Shaping a minibinder against a DUF1573 protein

The binder covers a stretch of beta strands on a DUF1573 domain-containing protein, with a short helix at one end and, at the other, a cysteine-containing loop beside positively charged side chains. All structures here are computed, and every change in binding is a model's prediction rather than a measurement.

The target sequence: MKKILFVCLAAGLFACGTNDKKVSNADGMTAEEKSKAVIDTANFTTIQWLDSTNSMLGNIKEGQVVEVTYRFRNSGTKNLIFASVSASCGCTVPEKPEKPYAPGEEGVIKAKFDSKGRPHGEAQKMVYVQANTNPSMTTLSFKVNITE

The starting binder, 94 residues long: ENFYEKLAKKFGADGKAKVTLKETPDEVEIVLKQGDKTLNIFIDKDDNSMVFFYQGKEEVDSIELPPPPPDFTEEDMEKQIRDVAKKYGIELSN

This is the structural model for those sequences.
């Protein structure tokens, strides 16, 4: 379980005895370090969304897997760190960004939506992002019309 | 009064947690607030998967629960939500 492992890594604080772990190199950050960095106001930055946060996918045929994307830029002055990227349903699988984004750096939040076995008609699904922003949670959405 | 409305009222009955409920055709959002703690709960109405987002004074966290088996009951859902709330120290009314 990744959360249990992250909690066990938190217990590793006794090894260094400090909470001053650096945020500047997130490739080396543990999940606990990201979780604490995300709430620390000294680390806050801002996200500029380059695509609509409410994506319209139009019609898709049941059984199709489609990818939805939300481009962003770190528009603030600190590294942008993602603690989580999650979806509102099991039908949607987000891809969590692997690294922090330096000020001015661009990236993309991706999610795959699997329409197999889903009810026909209009559906709206959500992708939730926790990051070192204020507020820490951002909601992204997409609408899709599932046809035969 | 549907299950989610009853559940939100039950959770907040003793006033220790502030509970809000929002529903759309596709999703239920329950927000639990107690002191400096916030727990956002998102439930997919099609498959009953759940996502939890915690924000406390010193950290954030998230929990993703996949779609449960077909015999999953409303009582099971309430128990899962109470277990997560308990993990973060949020007291809910019975």
């Amino acid at each position: 379980m990744k959360k249990i492992l992250f909690v066990c890594l938190a217990a590793g604080l006794f090894a260094c005895g400090t909470n001053d772990k650096k945020v500047s190199n997130a490739d080396g950050m543990t999940a606990e370090e990201k979780s604490k960095a995300v709430i620390d106001t000294a680390n806050f930055t801002t996200i500029q969304w380059l695509d609509s946060t409410n994506s319209m996918l139009g019609n898709i045929k049941e059984g199709q897997v489609v990818e939805v994307t939300y481009r962003f830029r770190n528009s603030g002055t600190k590294n942008l760190i993602f603690a989580s990227v999650s979806a509102s349903c099991g039908c949607t699988v987000p891809e969590k960004p692997e690294k922090p984004y330096a000020p001015g750096e661009e990236g993309v939040i991706k999610a795959k939506f699997d329409s197999k076995g889903r009810p026909h008609g209009e559906a709206q699904k959500m992708v939730y992002v926790q990051a070192n922003t204020n507020p820490s949670m951002t909601t992204l959405s997409f609408k899709v019309n599932i046809t035969e | 009064e549907n299950f989610y409305e009853k559940l939100a009222k039950k959770f907040g009955a003793d006033g220790k947690a502030k509970v809000t409920l929002k529903e759309t055709p596709d999703e239920v959002e329950i927000v639990l607030k107690q002191g400096d703690k916030t727990l956002n709960i998102f439930i997919d109405k099609d498959d009953n998967s759940m996502v939890f987002f915690y924000q406390g004074k010193e950290e954030v966290d998230s929990i993703e629960l996949p779609p449960p088996p077909p015999d999953f009951t409303e009582e099971d859902m309430e128990k899962q939500i109470r277990d997560v709330a308990k993990k973060y120290g949020i007291e809910l009314s019975n």

Each variant is built on the reference, the best design so far, and compared with it.

The N40->I + D47->F form of the binder is predicted to grip the target far less tightly. In the starting design, N40 rests against target M137, while loop residue D47 forms a salt bridge with target R118 and hydrogen-bonds to the target's G90 backbone. Phenylalanine can do neither, a plausible cost, though the variant cannot be placed reliably enough to read its contacts.

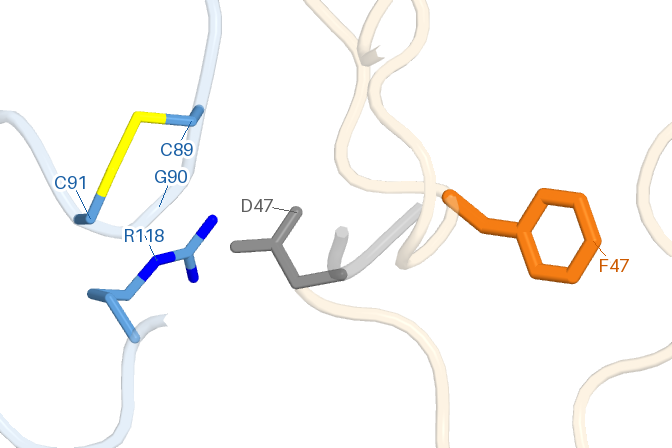
D47->F laid onto the earlier pose, with the old side chain gray, the new one orange and target C89, G90, C91 and R118 blue. In every panel, a dashed line is a polar contact in that particular model; the text goes by what most predictions agree on, which may be fewer bonds.

E59->R + V60->A appears to improve predicted binding. Loop position 59 only grazes the target helix with either charge. The smaller alanine gives up valine's packing against target S35 and Q130 but gains a backbone-to-backbone hydrogen bond with S35, perhaps by letting the chains approach. Both replacements enter the reference.

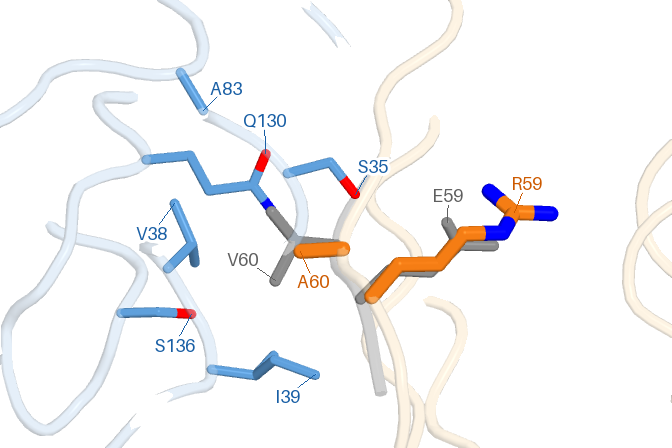
V60->A and E59->R near target S35, V38, I39 and Q130.

With N40->V + A60->R + E64->L, the binder is expected to underperform the reference badly. No dependable bound structure emerges. Arginine may crowd the spot where A60 meets target V38, and leucine cannot keep E64's hydrogen bond to target S86.

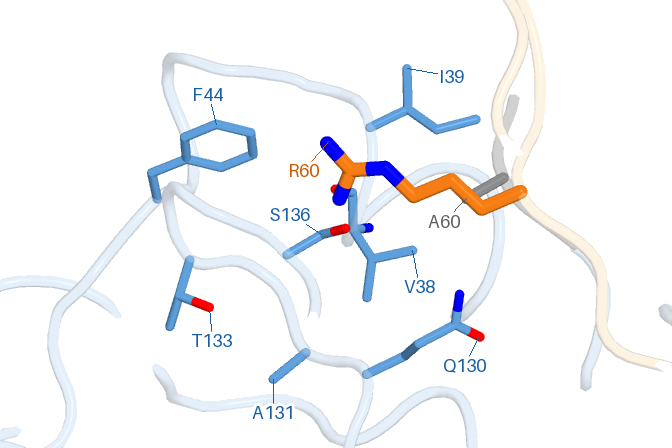
A60->R near target V38, I39, F44 and Q130.

For D44->Y + D47->M, the prediction is much worse than for the reference. Tyrosine still lies against target S88 and C89, but trades a salt bridge with target K125 for packing and a hydrogen bond. Methionine loses the bond to target G90. Removing two acids probably suits this positive patch poorly.

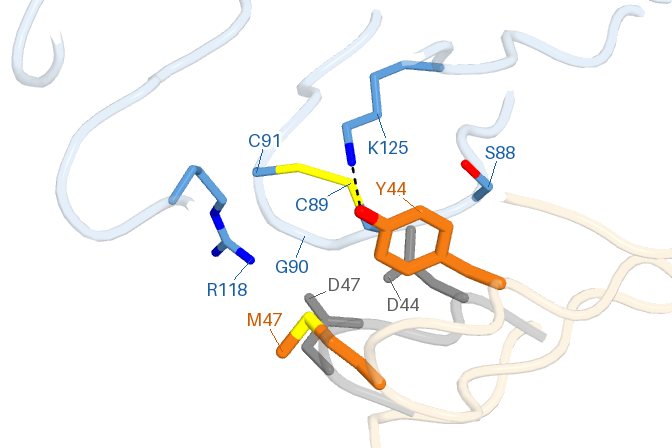
D44->Y and D47->M near target C89, G90, R118 and K125.

The D44->H + A60->H + P67->Q form has a far weaker modelled grip. H44 loses the salt bridge to target K125, H60 loses the backbone bonds to target S35, and Q67 leaves target G90, where proline had rested. Both ends of the interface give way, so no single replacement can be blamed.

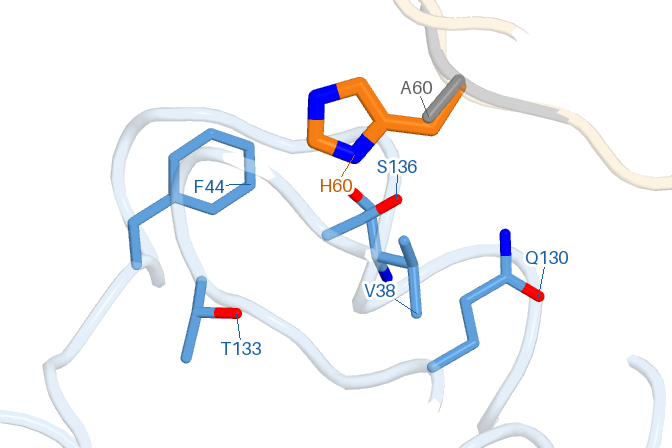
A60->H near target V38, F44 and Q130, with the old binder laid onto the new pose.

F53->I + E58->D appears to strengthen computed binding. On the binder's fourth strand, isoleucine meets target Y128, Q130 and M137 just as phenylalanine did, and nearby V51 now reaches target A87. The smaller side chain may let the sheet settle, while loop position 58 stays peripheral. The pair is carried forward.

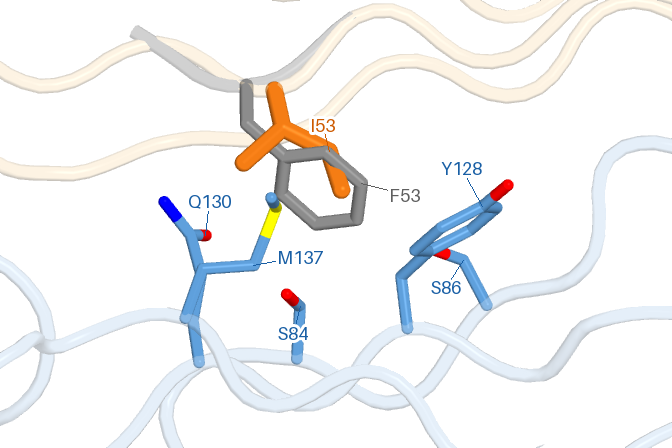
F53->I near target Y128, Q130 and M137.

Given M50->I + Q55->Y + E64->D, the binder is predicted to outperform the reference. Glutamine 55 offered a hydrogen bond to target S136. Tyrosine lays its ring against target Q130, S136 and M137 and bonds to the backbone of the latter two. Position 50 still only brushes the target, and D64 exchanges its earlier contacts for a hydrogen bond to target S86. All three replacements join the reference.

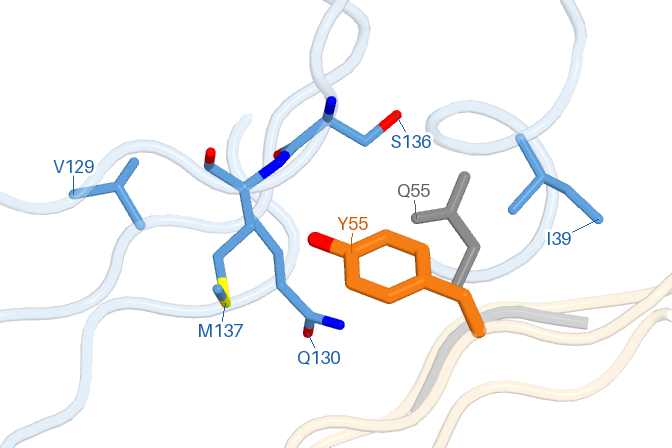
Q55->Y near target Q130, S136 and M137.

Against this reference, E27->S + F42->E is computed to be far worse. Serine seems too short to keep E27's hydrogen bonds to target S88 and Y128. On the third strand, E42 bonds to target Y128 but loses phenylalanine's hydrophobic contact with target M137.

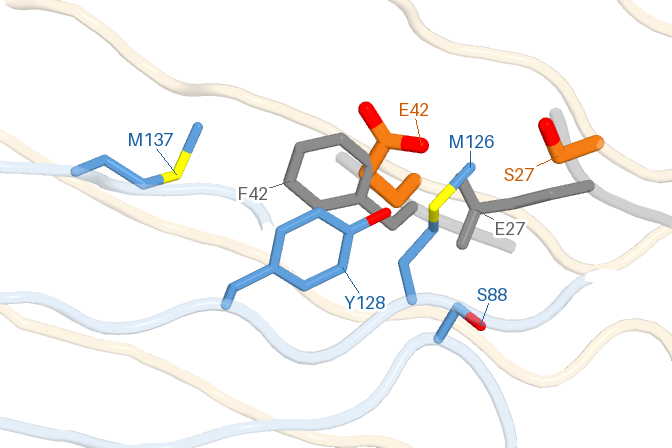
F42->E and E27->S near target S88, M126, Y128 and M137.

The F42->D + D61->L form is expected to hold the target much more loosely. D42 hydrogen-bonds to target S88 and Y128, yet contact with target M137 is again lost, and L61 drops a bond to target S35. New polar bonds may not repay the cost of burying a charge where a ring sat.

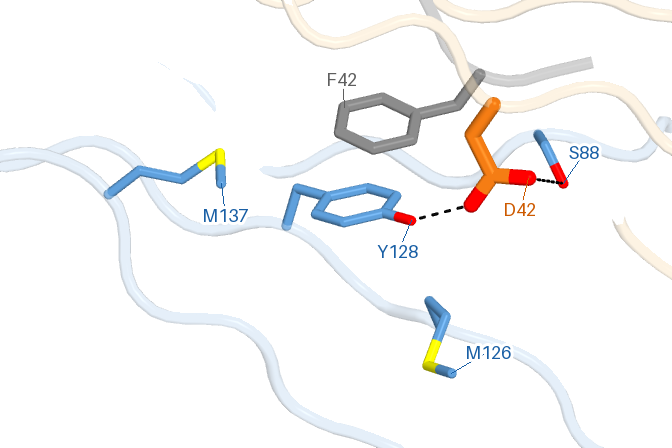
F42->D near target S88, Y128 and M137.

A13->F + D26->N + Y55->Q appears to impair predicted binding. Position 13 makes no lasting contact either way. Neutral N26 loses the salt bridge to target K125, and glutamine at 55 falls back to bonding with target S136, without tyrosine's packing.

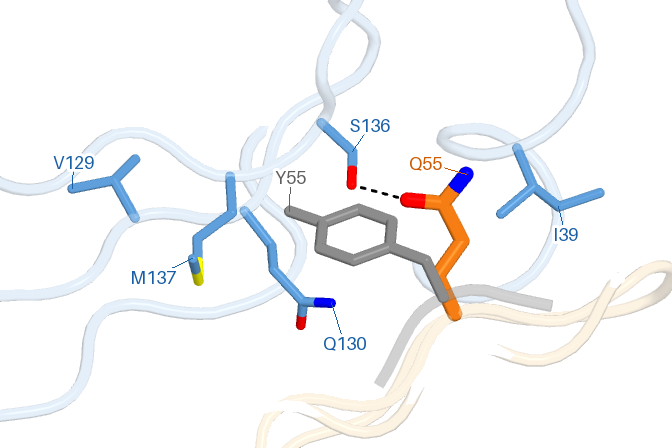
Y55->Q near target Q130, S136 and M137.

With E27->S + D44->E + D47->L, the modelled binder falls far short of the reference. E44 keeps the salt bridges to target R118 and K125 but no longer rests on target C89. S27 disengages, and L47 forfeits aspartate's links to target G90 and R118. Preserving the charge at 44 is apparently not enough.

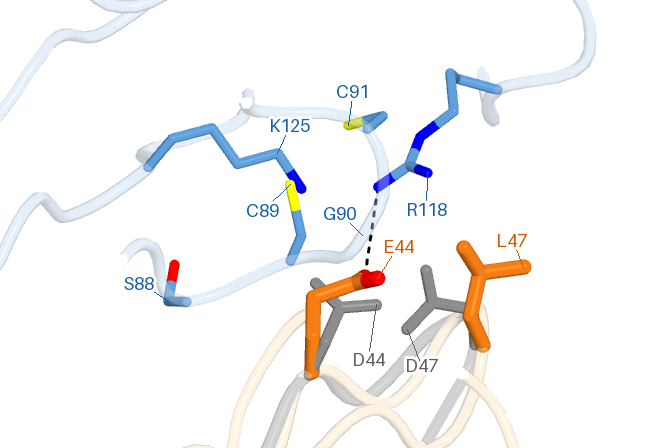
D44->E and D47->L near target C89, G90, R118 and K125.

For Y54->T + K57->L, the predicted result is much worse. Position 54 loses its backbone hydrogen bond to target Q130, and binder I53 and Y55 slip off Q130 too. Loop position 57 remains marginal. Y54 may help hold the strand in place, although the contacts do not show how.

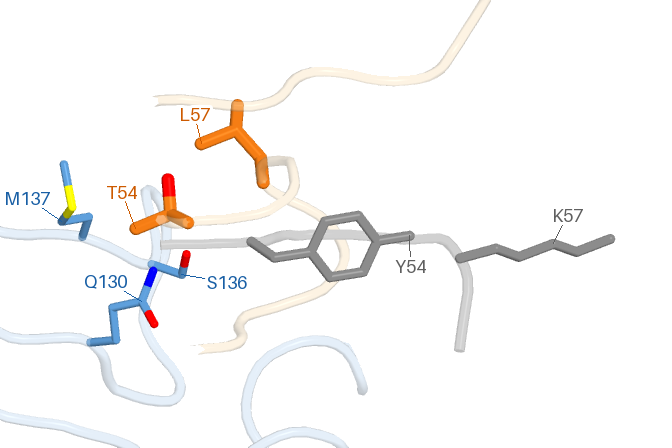
Y54->T and K57->L near target Q130, S136 and M137.

The N40->M + D47->Y form is predicted to grip less tightly. Methionine touches target M137 as asparagine did. Tyrosine leans against target R118, probably an incomplete substitute for aspartate's salt bridge and its bond to target G90.

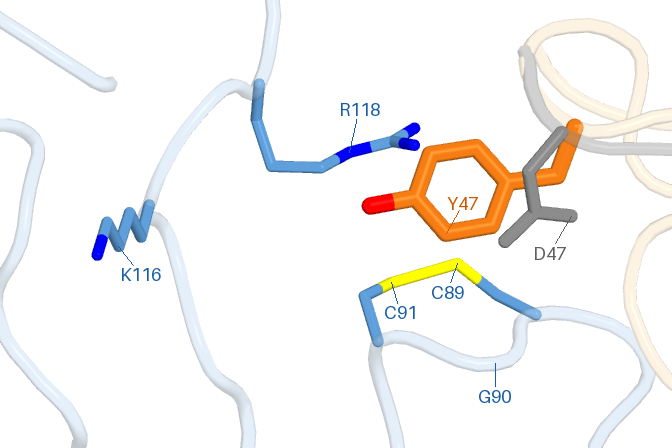
D47->Y near target G90, K116 and R118.

E27->V + S62->Q appears to weaken computed binding sharply. The longer Q62 gains hydrogen bonds to target S84 and S86, but valine cannot make E27's bonds to target S88 and Y128. Binder D47 also loses its bond to target G90, and the losses seem to outweigh the gain.

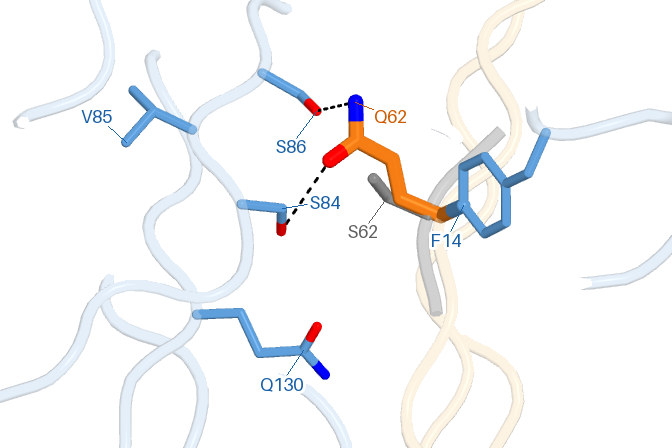
S62->Q near target S84, S86 and Q130.

Given I50->Y + Y55->K, the binder is expected to underperform the reference. Position 50 hardly meets target S88 with either side chain. Lysine at 55 still touches target S136, but lacks tyrosine's bonds to the target backbone and its packing against target Q130 and M137.

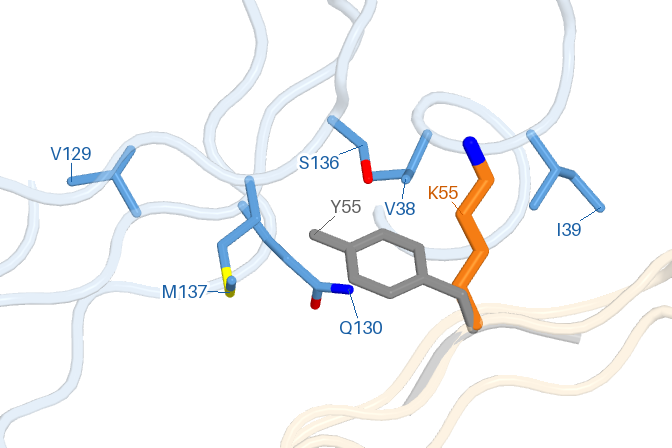
Y55->K near target Q130, S136 and M137.

The best design overall carries M50->I + F53->I + Q55->Y + E58->D + E59->R + V60->A + E64->D. It is predicted to bind far better than the start, with a confidently modelled interface.

Its sequence: ENFYEKLAKKFGADGKAKVTLKETPDEVEIVLKQGDKTLNIFIDKDDNSIVFIYYGKDRADSIDLPPPPPDFTEEDMEKQIRDVAKKYGIELSN

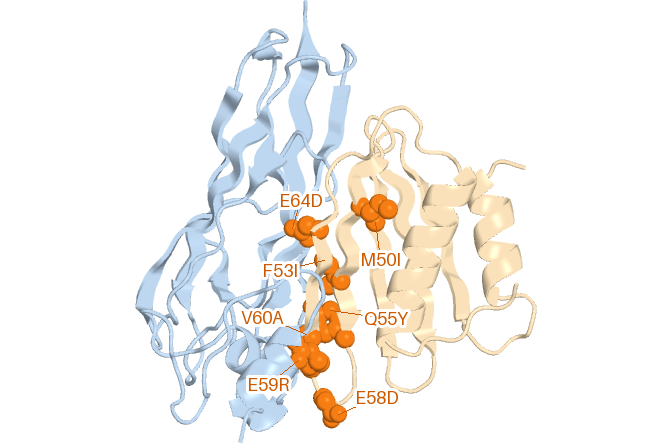
The final complex, with the target pale blue, the binder pale orange and side chains that differ from the start as orange spheres.

The predictions favor aspartates at binder positions 26, 44 and 47, facing target K125 and R118, and glutamate at 27 to reach target S88 and Y128. Around target Y128, Q130 and M137, they favor hydrophobic packing from binder F42 and I53, with tyrosines at 54 and 55. A small residue at 60 seems to suit the target helix.

Because the replacements came in groups, each preference is an inference. Still, the predictions argue against swapping those acids for hydrophobic side chains, putting an acid at 42, enlarging 60 or removing either tyrosine, even when the variant gains a hydrogen bond elsewhere.